# Binder design against a DinB-like domain-containing protein

The target is a DinB-like domain-containing protein from Sphingobacteriales.

Target sequence: MKLNKYRLTEELEAELRNQIAQVKESFENVSETILQSPADSGGWSILQCLDHLNSYGFYYLPQISDALKRAKRSDSSVYKSGWLGDYFTKIMSPETGTKKFKAFRDHQPEKGLDSKRVISEFLRQEELLLGYLSDAKSLDMASVKIPLSISPFIGIRLGDTFRFLLAHNRRHLLQAKRNL

Starting binder sequence: EPSDAERALEEARRRGASEEAIRLLERFAESDDYRDEERRNRGNPEAIFSFLFELILLFRFYGDEDV

Predicted starting complex, target first:
């Protein structure tokens, strides 16, 4: 899919800032009991949703940092997304991806989570990702691929990695909010 | 002459992959992403096979997985 690079990165930055604000407003001052309680349906607690997102950041943020060093410089406004990137962004998005997934074993949330540690780690990762989006504006985000955490033989483009991670964040932040 | 993608599709059908997974692999095989992988693995057809079979497994995990 042919996209405008600068519009895409600015939209992702704005979305990321909104996610940071949501976490600070919705979760930082919520009681420990609410944060730890499983969903009424038996699904993940707020902290488990955030811990799951943190596990993606532990893998993808170093990968993005390395990809930013390898990507070609570009002043072009054109970003061409990959087929795999479009597919995974679609199925992770809460608006288009309606199927529930069992989390891959490397992304299963821990038990006995520390609320302050989990929330502060998530916010740290979001701020780091925001800086990476800014750095990517001068790059050809299609010139490098990042291996998928669940299948490292398969890679998606750097720009699609950003799209995928923000869609995945939206899914699990929406899931977490249902516990409020 | 069957392409690497055609051979992988045939094997996926033989292993009982869903029609959704087959259709997804067919669409991927027409994409620029597949052409990039074909170019990267030129001279090593086993690498192309391994990539396509890994995709089939991945599509089964996400495409057909229900809670």
């Amino acid at each position: 899919m042919k996209l405008n690079k600068y519009r895409l990165t600015e939209e992702l930055e704005a979305e990321l800032r909104n996610q940071i604000a949501q976490v600070k407003e919705s979760f930082e001052n919520v009681s420990e009991t609410i944060l730890q309680s499983p969903a009424d349906s038996g699904g993940w607690s707020i902290l488990q949703c955030l811990d799951h997102l943190n596990s993606y950041g532990f893998y993808y943020l170093p990968q993005i940092s390395d990809a930013l060093k390898r990507a070609k410089r570009s002043d072009s406004s054109v970003y061409k997304s990959g087929w795999l990137g479009d597919y995974f962004t679609k199925i992770m998005s809460p608006e288009t991806g309606t199927k529930k997934f069992k989390a891959f074993r490397d992304h299963q949330p821990e038990k006995g989570l520390d609320s302050k540690r989990v929330i502060s780690e998530f916010l740290r990762q979001e701020e780091l990702l925001l800086g990476y989006l800014s750095d990517a504006k001068s790059l050809d985000m299609a010139s490098v691929k990042i291996p998928l955490s669940i299948s490292p033989f398969i890679g998606i483009r750097l720009g699609d990695t950003f799209r995928f991670l923000l869609a995945h964040n939206r899914r699990h932040l929406l899931q977490a909010k249902r516990n409020l | 002459e069957p392409s690497d993608a055609e051979r992988a599709l045939e094997e996926a059908r033989r292993r009982g992959a869903s029609e959704e997974a087959i259709r997804l692999l067919e669409r991927f095989a027409e994409s620029d992403d597949y052409r990039d992988e074909e170019r990267r693995n030129r001279g090593n057809p086993e690498a192309i096979f391994s990539f396509l079979f890994e995709l089939i497994l991945l599509f089964r995990f996400y495409g057909d997985e229900d809670v």

All structures and binding effects described here come from computation rather than measurement.

1. Following R27K+D32N+E54A, predicted binding to the target is reduced. Binder K27 rests on target W83 as the arginine did, but neutral N32 gives up a salt bridge to target K80. Alanine at 54 keeps contact with target I154 but cannot make the glutamate's hydrogen bond to S151. Binder Y62 also loses target F88 and M92. Any of these losses could contribute, and the starting design remains the template, the best design so far.

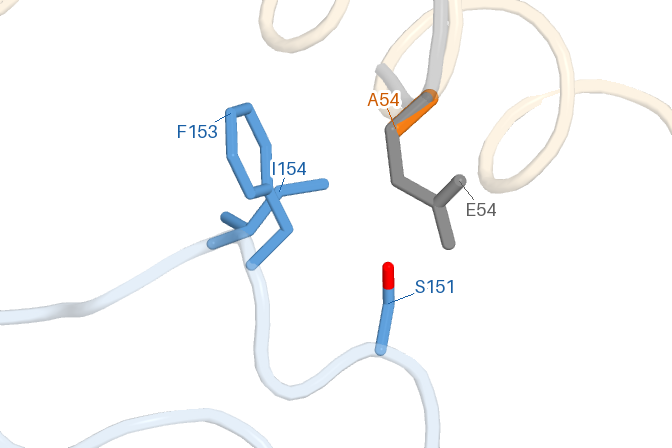
E54A beside target S151, F153 and I154, with the old side chain gray, the new one orange and target residues blue. Here and below, any dashes link polar atoms that lie close in one sampled model; the text goes by what most predictions agree on, which may be fewer bonds.

2. D33P+D64Q greatly weakens predicted affinity. The variant has no reliable bound structure. In the template, binder D33 lies against target G82 and W83, hydrogen-bonds to the backbone of W83 and L84, and pairs with R157, whereas binder D64 only grazes target K99. Proline offers neither a charge nor side-chain hydrogen bonds, making D33P the likelier cause.

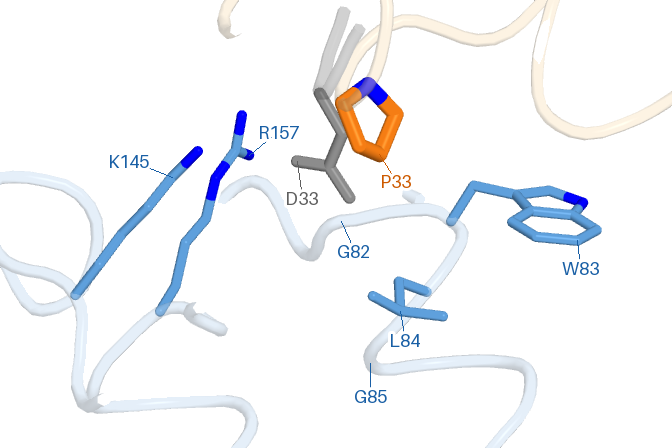
D33P with target G82, W83, L84 and R157.

3. Modelling F59L+E65Q suggests poorer binding. Binder F59 spans target W83 and Y87, but the smaller leucine reaches only Y87. Binder Q65 gains contact with target F101, while E54 no longer packs against target S151 and binder R40 comes near the like-charged target K145. Reduced aromatic coverage is one plausible cost.

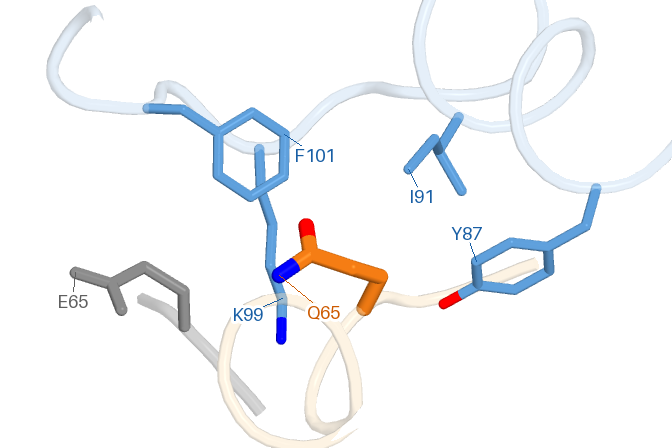
E65Q near target K99 and F101, with the old binder laid onto the new pose.

4. The predicted outcome for F51R+Y62D, relative to the template, is a large loss. No dependable binding mode emerges. Binder F51 normally covers target F153 and I154, and binder Y62 sits among target F88, I91, M92, F101 and I150. Both substitutions bring charge to nonpolar surfaces, where shedding water is costly, so either could be responsible.

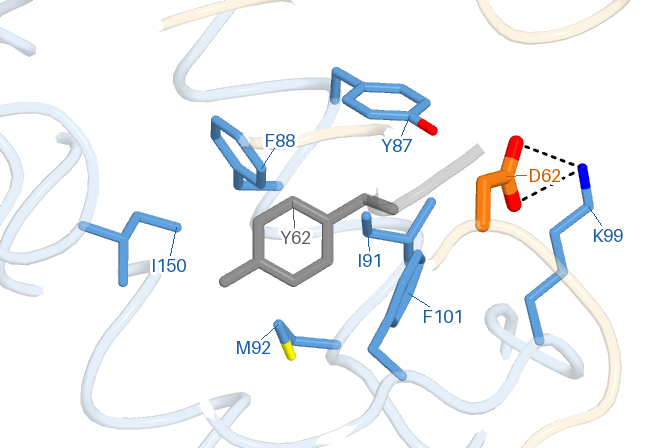
Y62D among target F88, I91, M92, F101 and I150.

5. As a result of F51Y+E54T, predicted affinity increases. Both new side chains lie on target I154. Yet position 51 loses target F153, position 54 loses its hydrogen bond to target S151, and the salt bridge from binder E20 to target K99 disappears. The contacts do not explain the gain, although an uncharged threonine may be easier to bury beside I154 than glutamate. This variant becomes the template.

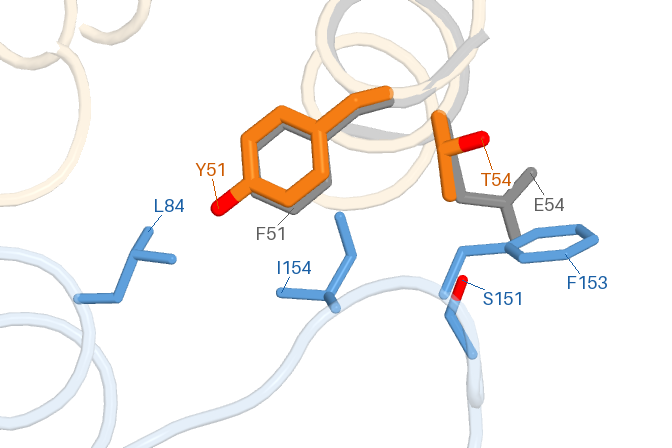
F51Y and E54T beside target S151, F153 and I154.

6. In the R27Y+Y51F+F61Y variant, the modelled interaction is greatly weakened. Binder Y27 still meets target W83, F51 regains target F153, and Y61 hydrogen-bonds to the backbone of target K102 while touching F104. These contacts look favorable and leave the loss unexplained: added contacts need not mean a better prediction.

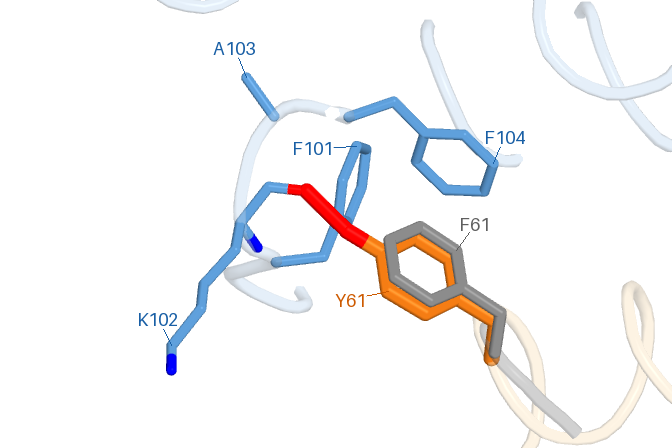
F61Y near target F101, K102 and F104.

7. Following E37I+E65N, predicted binding is essentially unaltered. Isoleucine cannot keep the salt bridge from binder position 37 to target K145, and binder D36 loses its pairing with target R157. Binder position 65 shifts from target K99 to F101. These salt bridges may contribute little, or the new contact may offset them. The template stays.

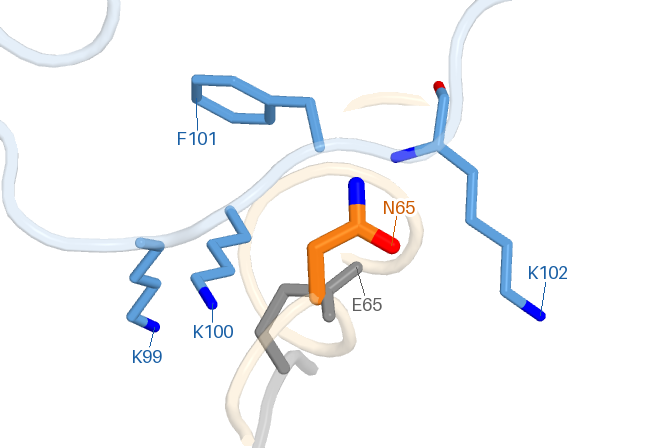
E65N near target K99 and F101.

8. Y51V+L58V+G63Q sharply lowers predicted affinity. Binder V51 loses target I154 and only brushes F153. Binder V58 keeps target I150 and gains F88, but no longer reaches S151 or I154, while Q63 contributes little contact. The binder's E20 regains its salt bridge to target K99, but its D33 loses target R157 and its Y62 loses target M92 and I150. Shortening two side chains around I154 probably leaves that patch poorly covered.

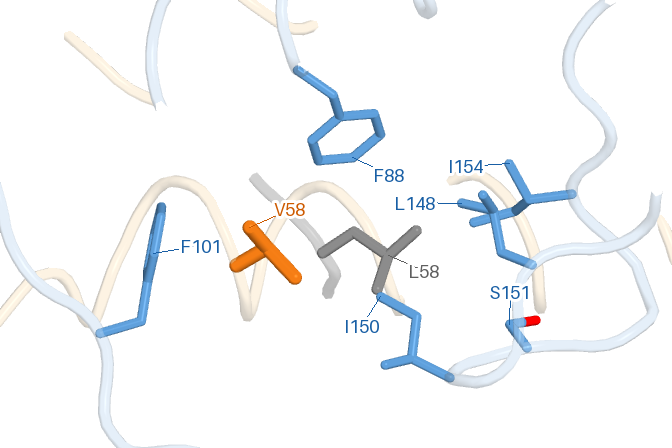
L58V among target F88, I150, S151 and I154.

9. Modelling D33E+D36E+D66Q suggests better binding. Binder E33 keeps the hydrogen bonds to the backbone of target W83 and L84, now packs against G82 and L84, and switches its salt bridge from R157 to K145. Binder E36 retains target R157, and Q66 reaches target M92 where the aspartate had no lasting contact. The longer acids may serve the two basic residues better, but the credit cannot be divided. All three substitutions enter the template.

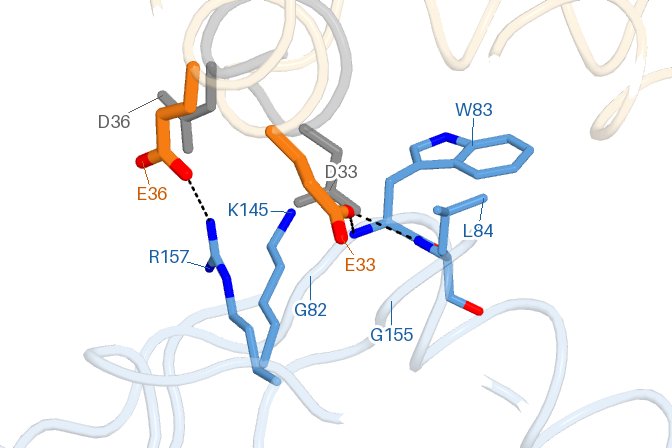
D33E and D36E with target W83, L84, K145 and R157.

10. The predicted outcome for F28L+F59A is a large loss against the template. The complex cannot be modelled with confidence. Both binder phenylalanines cover target W83 and L84, and F59 also meets Y87. Shrinking them presumably hollows out this hydrophobic contact, consistent with the loss in the earlier F59L variant.

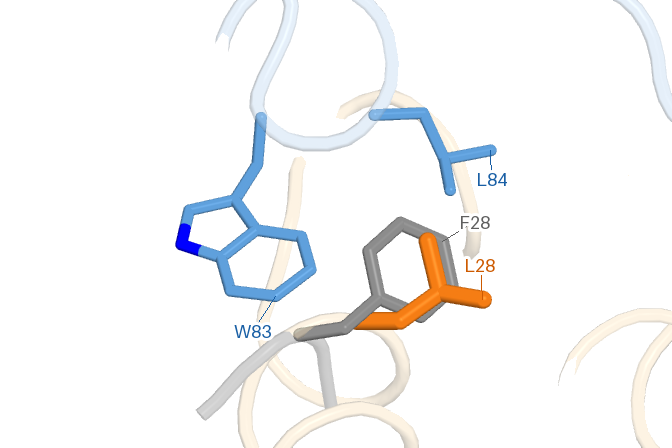
F28L beside target W83 and L84.

11. As a result of L24F+Q66F, predicted affinity falls steeply. Binder F24 adds target L84 to its contacts with W83 and Y87, and position 66 moves from target M92 to I91. Meanwhile binder F59 loses target W83 and L84, and binder E33 loses its salt bridge to target K145. The larger ring at 24 may displace F59 from their shared surface, although Q66F could also be responsible.

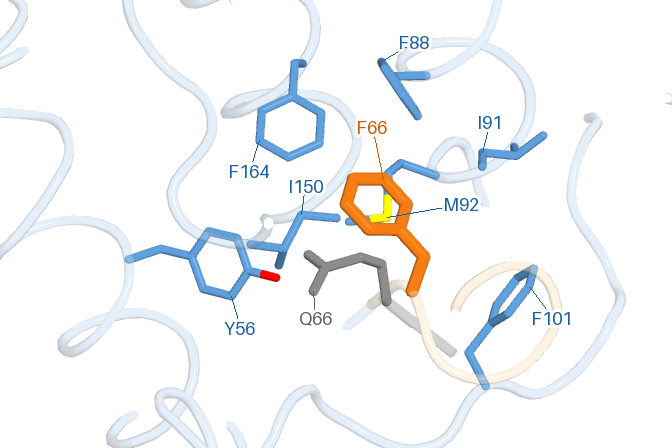
Q66F near target I91, M92 and F101.

12. In the S31D+N41L+F53R variant, the modelled interaction is strengthened. Binder D31 lies against target W83 as the serine did, and neither 41 nor 53 makes lasting target contact before or after. The contacts offer no explanation, though an effect on the binder's own fold or charge is possible. This variant is the new template.

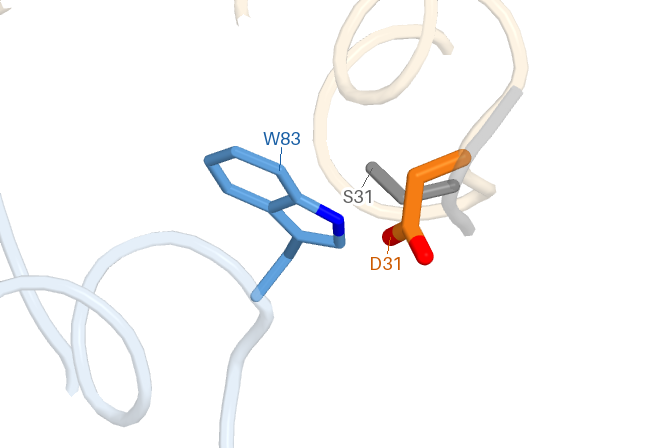
S31D beside target W83.

13. Following R40E+F61E+Y62V, predicted binding is greatly reduced. No trustworthy complex is obtained. In the template, binder R40 has no persistent target contact, F61 skims target F101 and K102, and Y62 fills the hydrophobic site around target F88 and I150. Removing two rings and reversing a charge gives several possible causes.

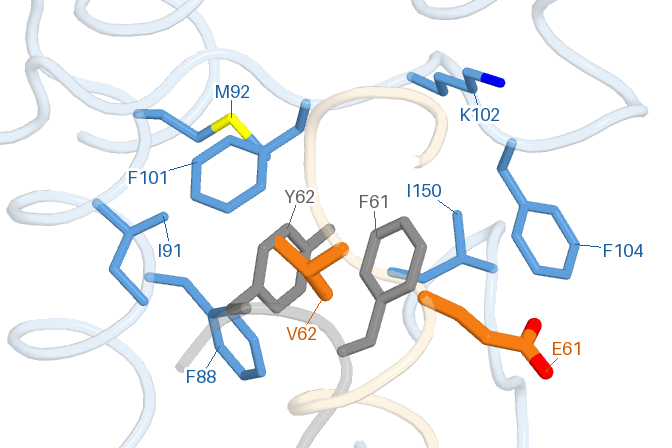
F61E and Y62V near target F88, F101, K102 and I150, with the variant laid onto the earlier design's pose.

14. Y51D+E65K+Q66F greatly weakens predicted affinity. The bound arrangement is again uncertain. In the current template, binder Y51 covers target F153 and I154, E65 grazes target K99 and F101, and Q66 rests on target K99. Aspartate is a poor match for the nonpolar pair, lysine at 65 could repel K99, and Q66F has already featured in a large loss.

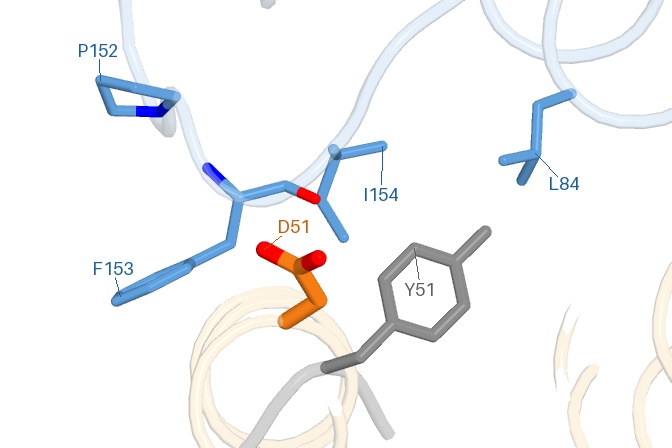
Y51D near target F153 and I154, with the variant laid onto the earlier design's pose.

15. Modelling E65A+V67Q suggests roughly unchanged binding. Binder position 65 loses its faint contacts, and position 67 trades packing on target F101 for a glancing touch on K100. These tail contacts appear dispensable, and the template is retained.

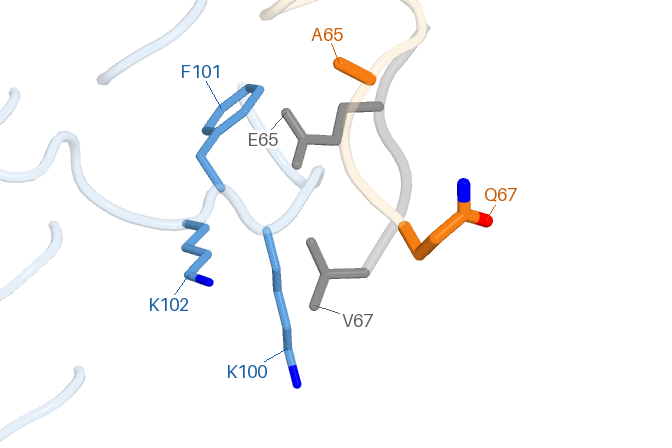
E65A and V67Q near target K100, F101 and K102.

16. The predicted outcome for R40E+Y62V is a large loss relative to the template. There is no reliable pose even with binder F61 intact, so F61E is not needed for the loss seen in variant 13. Valine cannot fill the space Y62 occupies, while R40E reverses a charge on the binder helix that already carries E33, E36 and E37. This pair alone cannot separate the two effects.

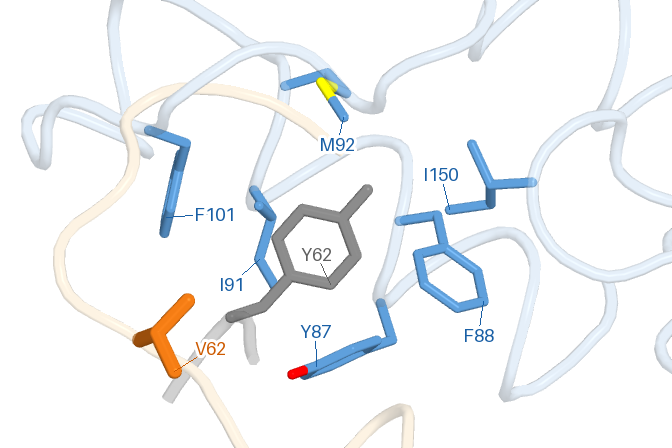
Y62V among target F88, I91, M92, F101 and I150, with the variant laid onto the earlier design's pose.

17. With Y62V+G63V+V67Q, predicted affinity approximately holds. Binder V62 keeps target I91 and gains Y87, but loses F88, M92, F101 and I150. Binder V63 and Q67 only brush target Y87 and K99, respectively, and binder T54 gains target F153. Y62V is therefore tolerable in this setting. That casts suspicion on R40E in variants 13 and 16, although the accompanying substitutions here might compensate for the missing ring. The template stays.

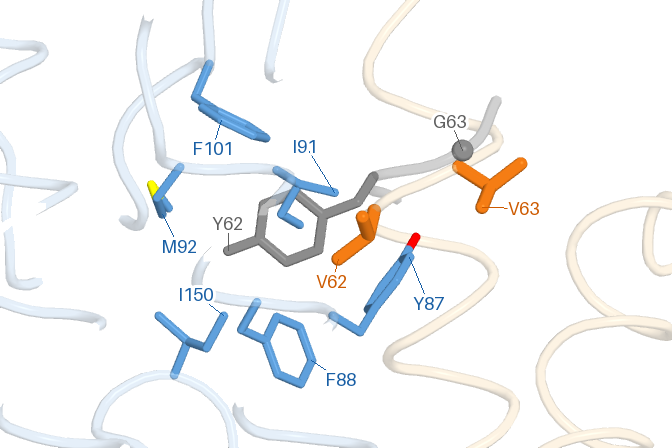
Y62V and G63V near target Y87, F88 and I91.

The best design overall is variant 12, predicted to bind far better than the start. It carries S31D+D33E+D36E+N41L+F51Y+F53R+E54T+D66Q.

Final binder sequence: EPSDAERALEEARRRGASEEAIRLLERFAEDDEYREEERRLRGNPEAIFSYLRTLILLFRFYGDEQV

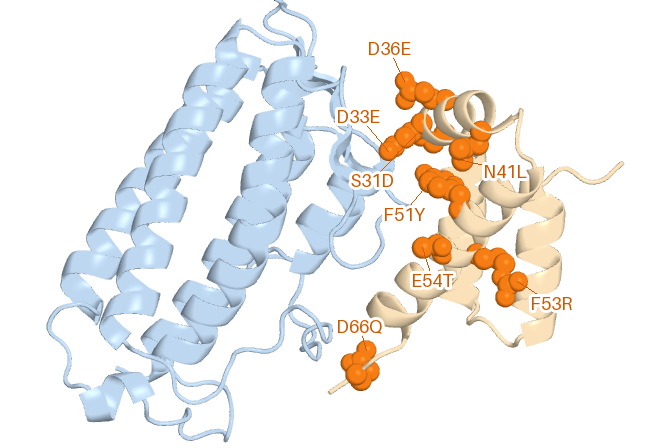
The final complex, with the target pale blue, the binder pale orange and side chains that differ from the start shown as orange spheres.

The predictions favor a binder that covers this target's hydrophobic surface with closely fitted side chains. Binder L24, F28 and F59 cover the patch formed by target W83, L84 and Y87, with leucine favored at 24 and aromatic rings at 28 and 59. Around target I150, F153 and I154, the favored binder set is an aromatic at 51, a small uncharged threonine at 54, and leucines at 55 and 58. Binder Y62 fills the site between target F88, I91, M92, F101 and I150, though valine can serve in at least one context.

At the polar edge, the predictions favor an acid at binder position 33 that hydrogen-bonds to the backbone of target W83 and L84, with glutamates at 33 and 36 facing target K145 and R157. Binder positions 37, 65 and 67 appear more permissive. They disfavor variants with charge at 51, aspartate at 62, proline at 33, glutamate at 40, phenylalanine at 24 or 66, or smaller side chains at 28, 51, 58 and 59. Because every substitution is tested in combination, these preferences remain inferences about individual positions.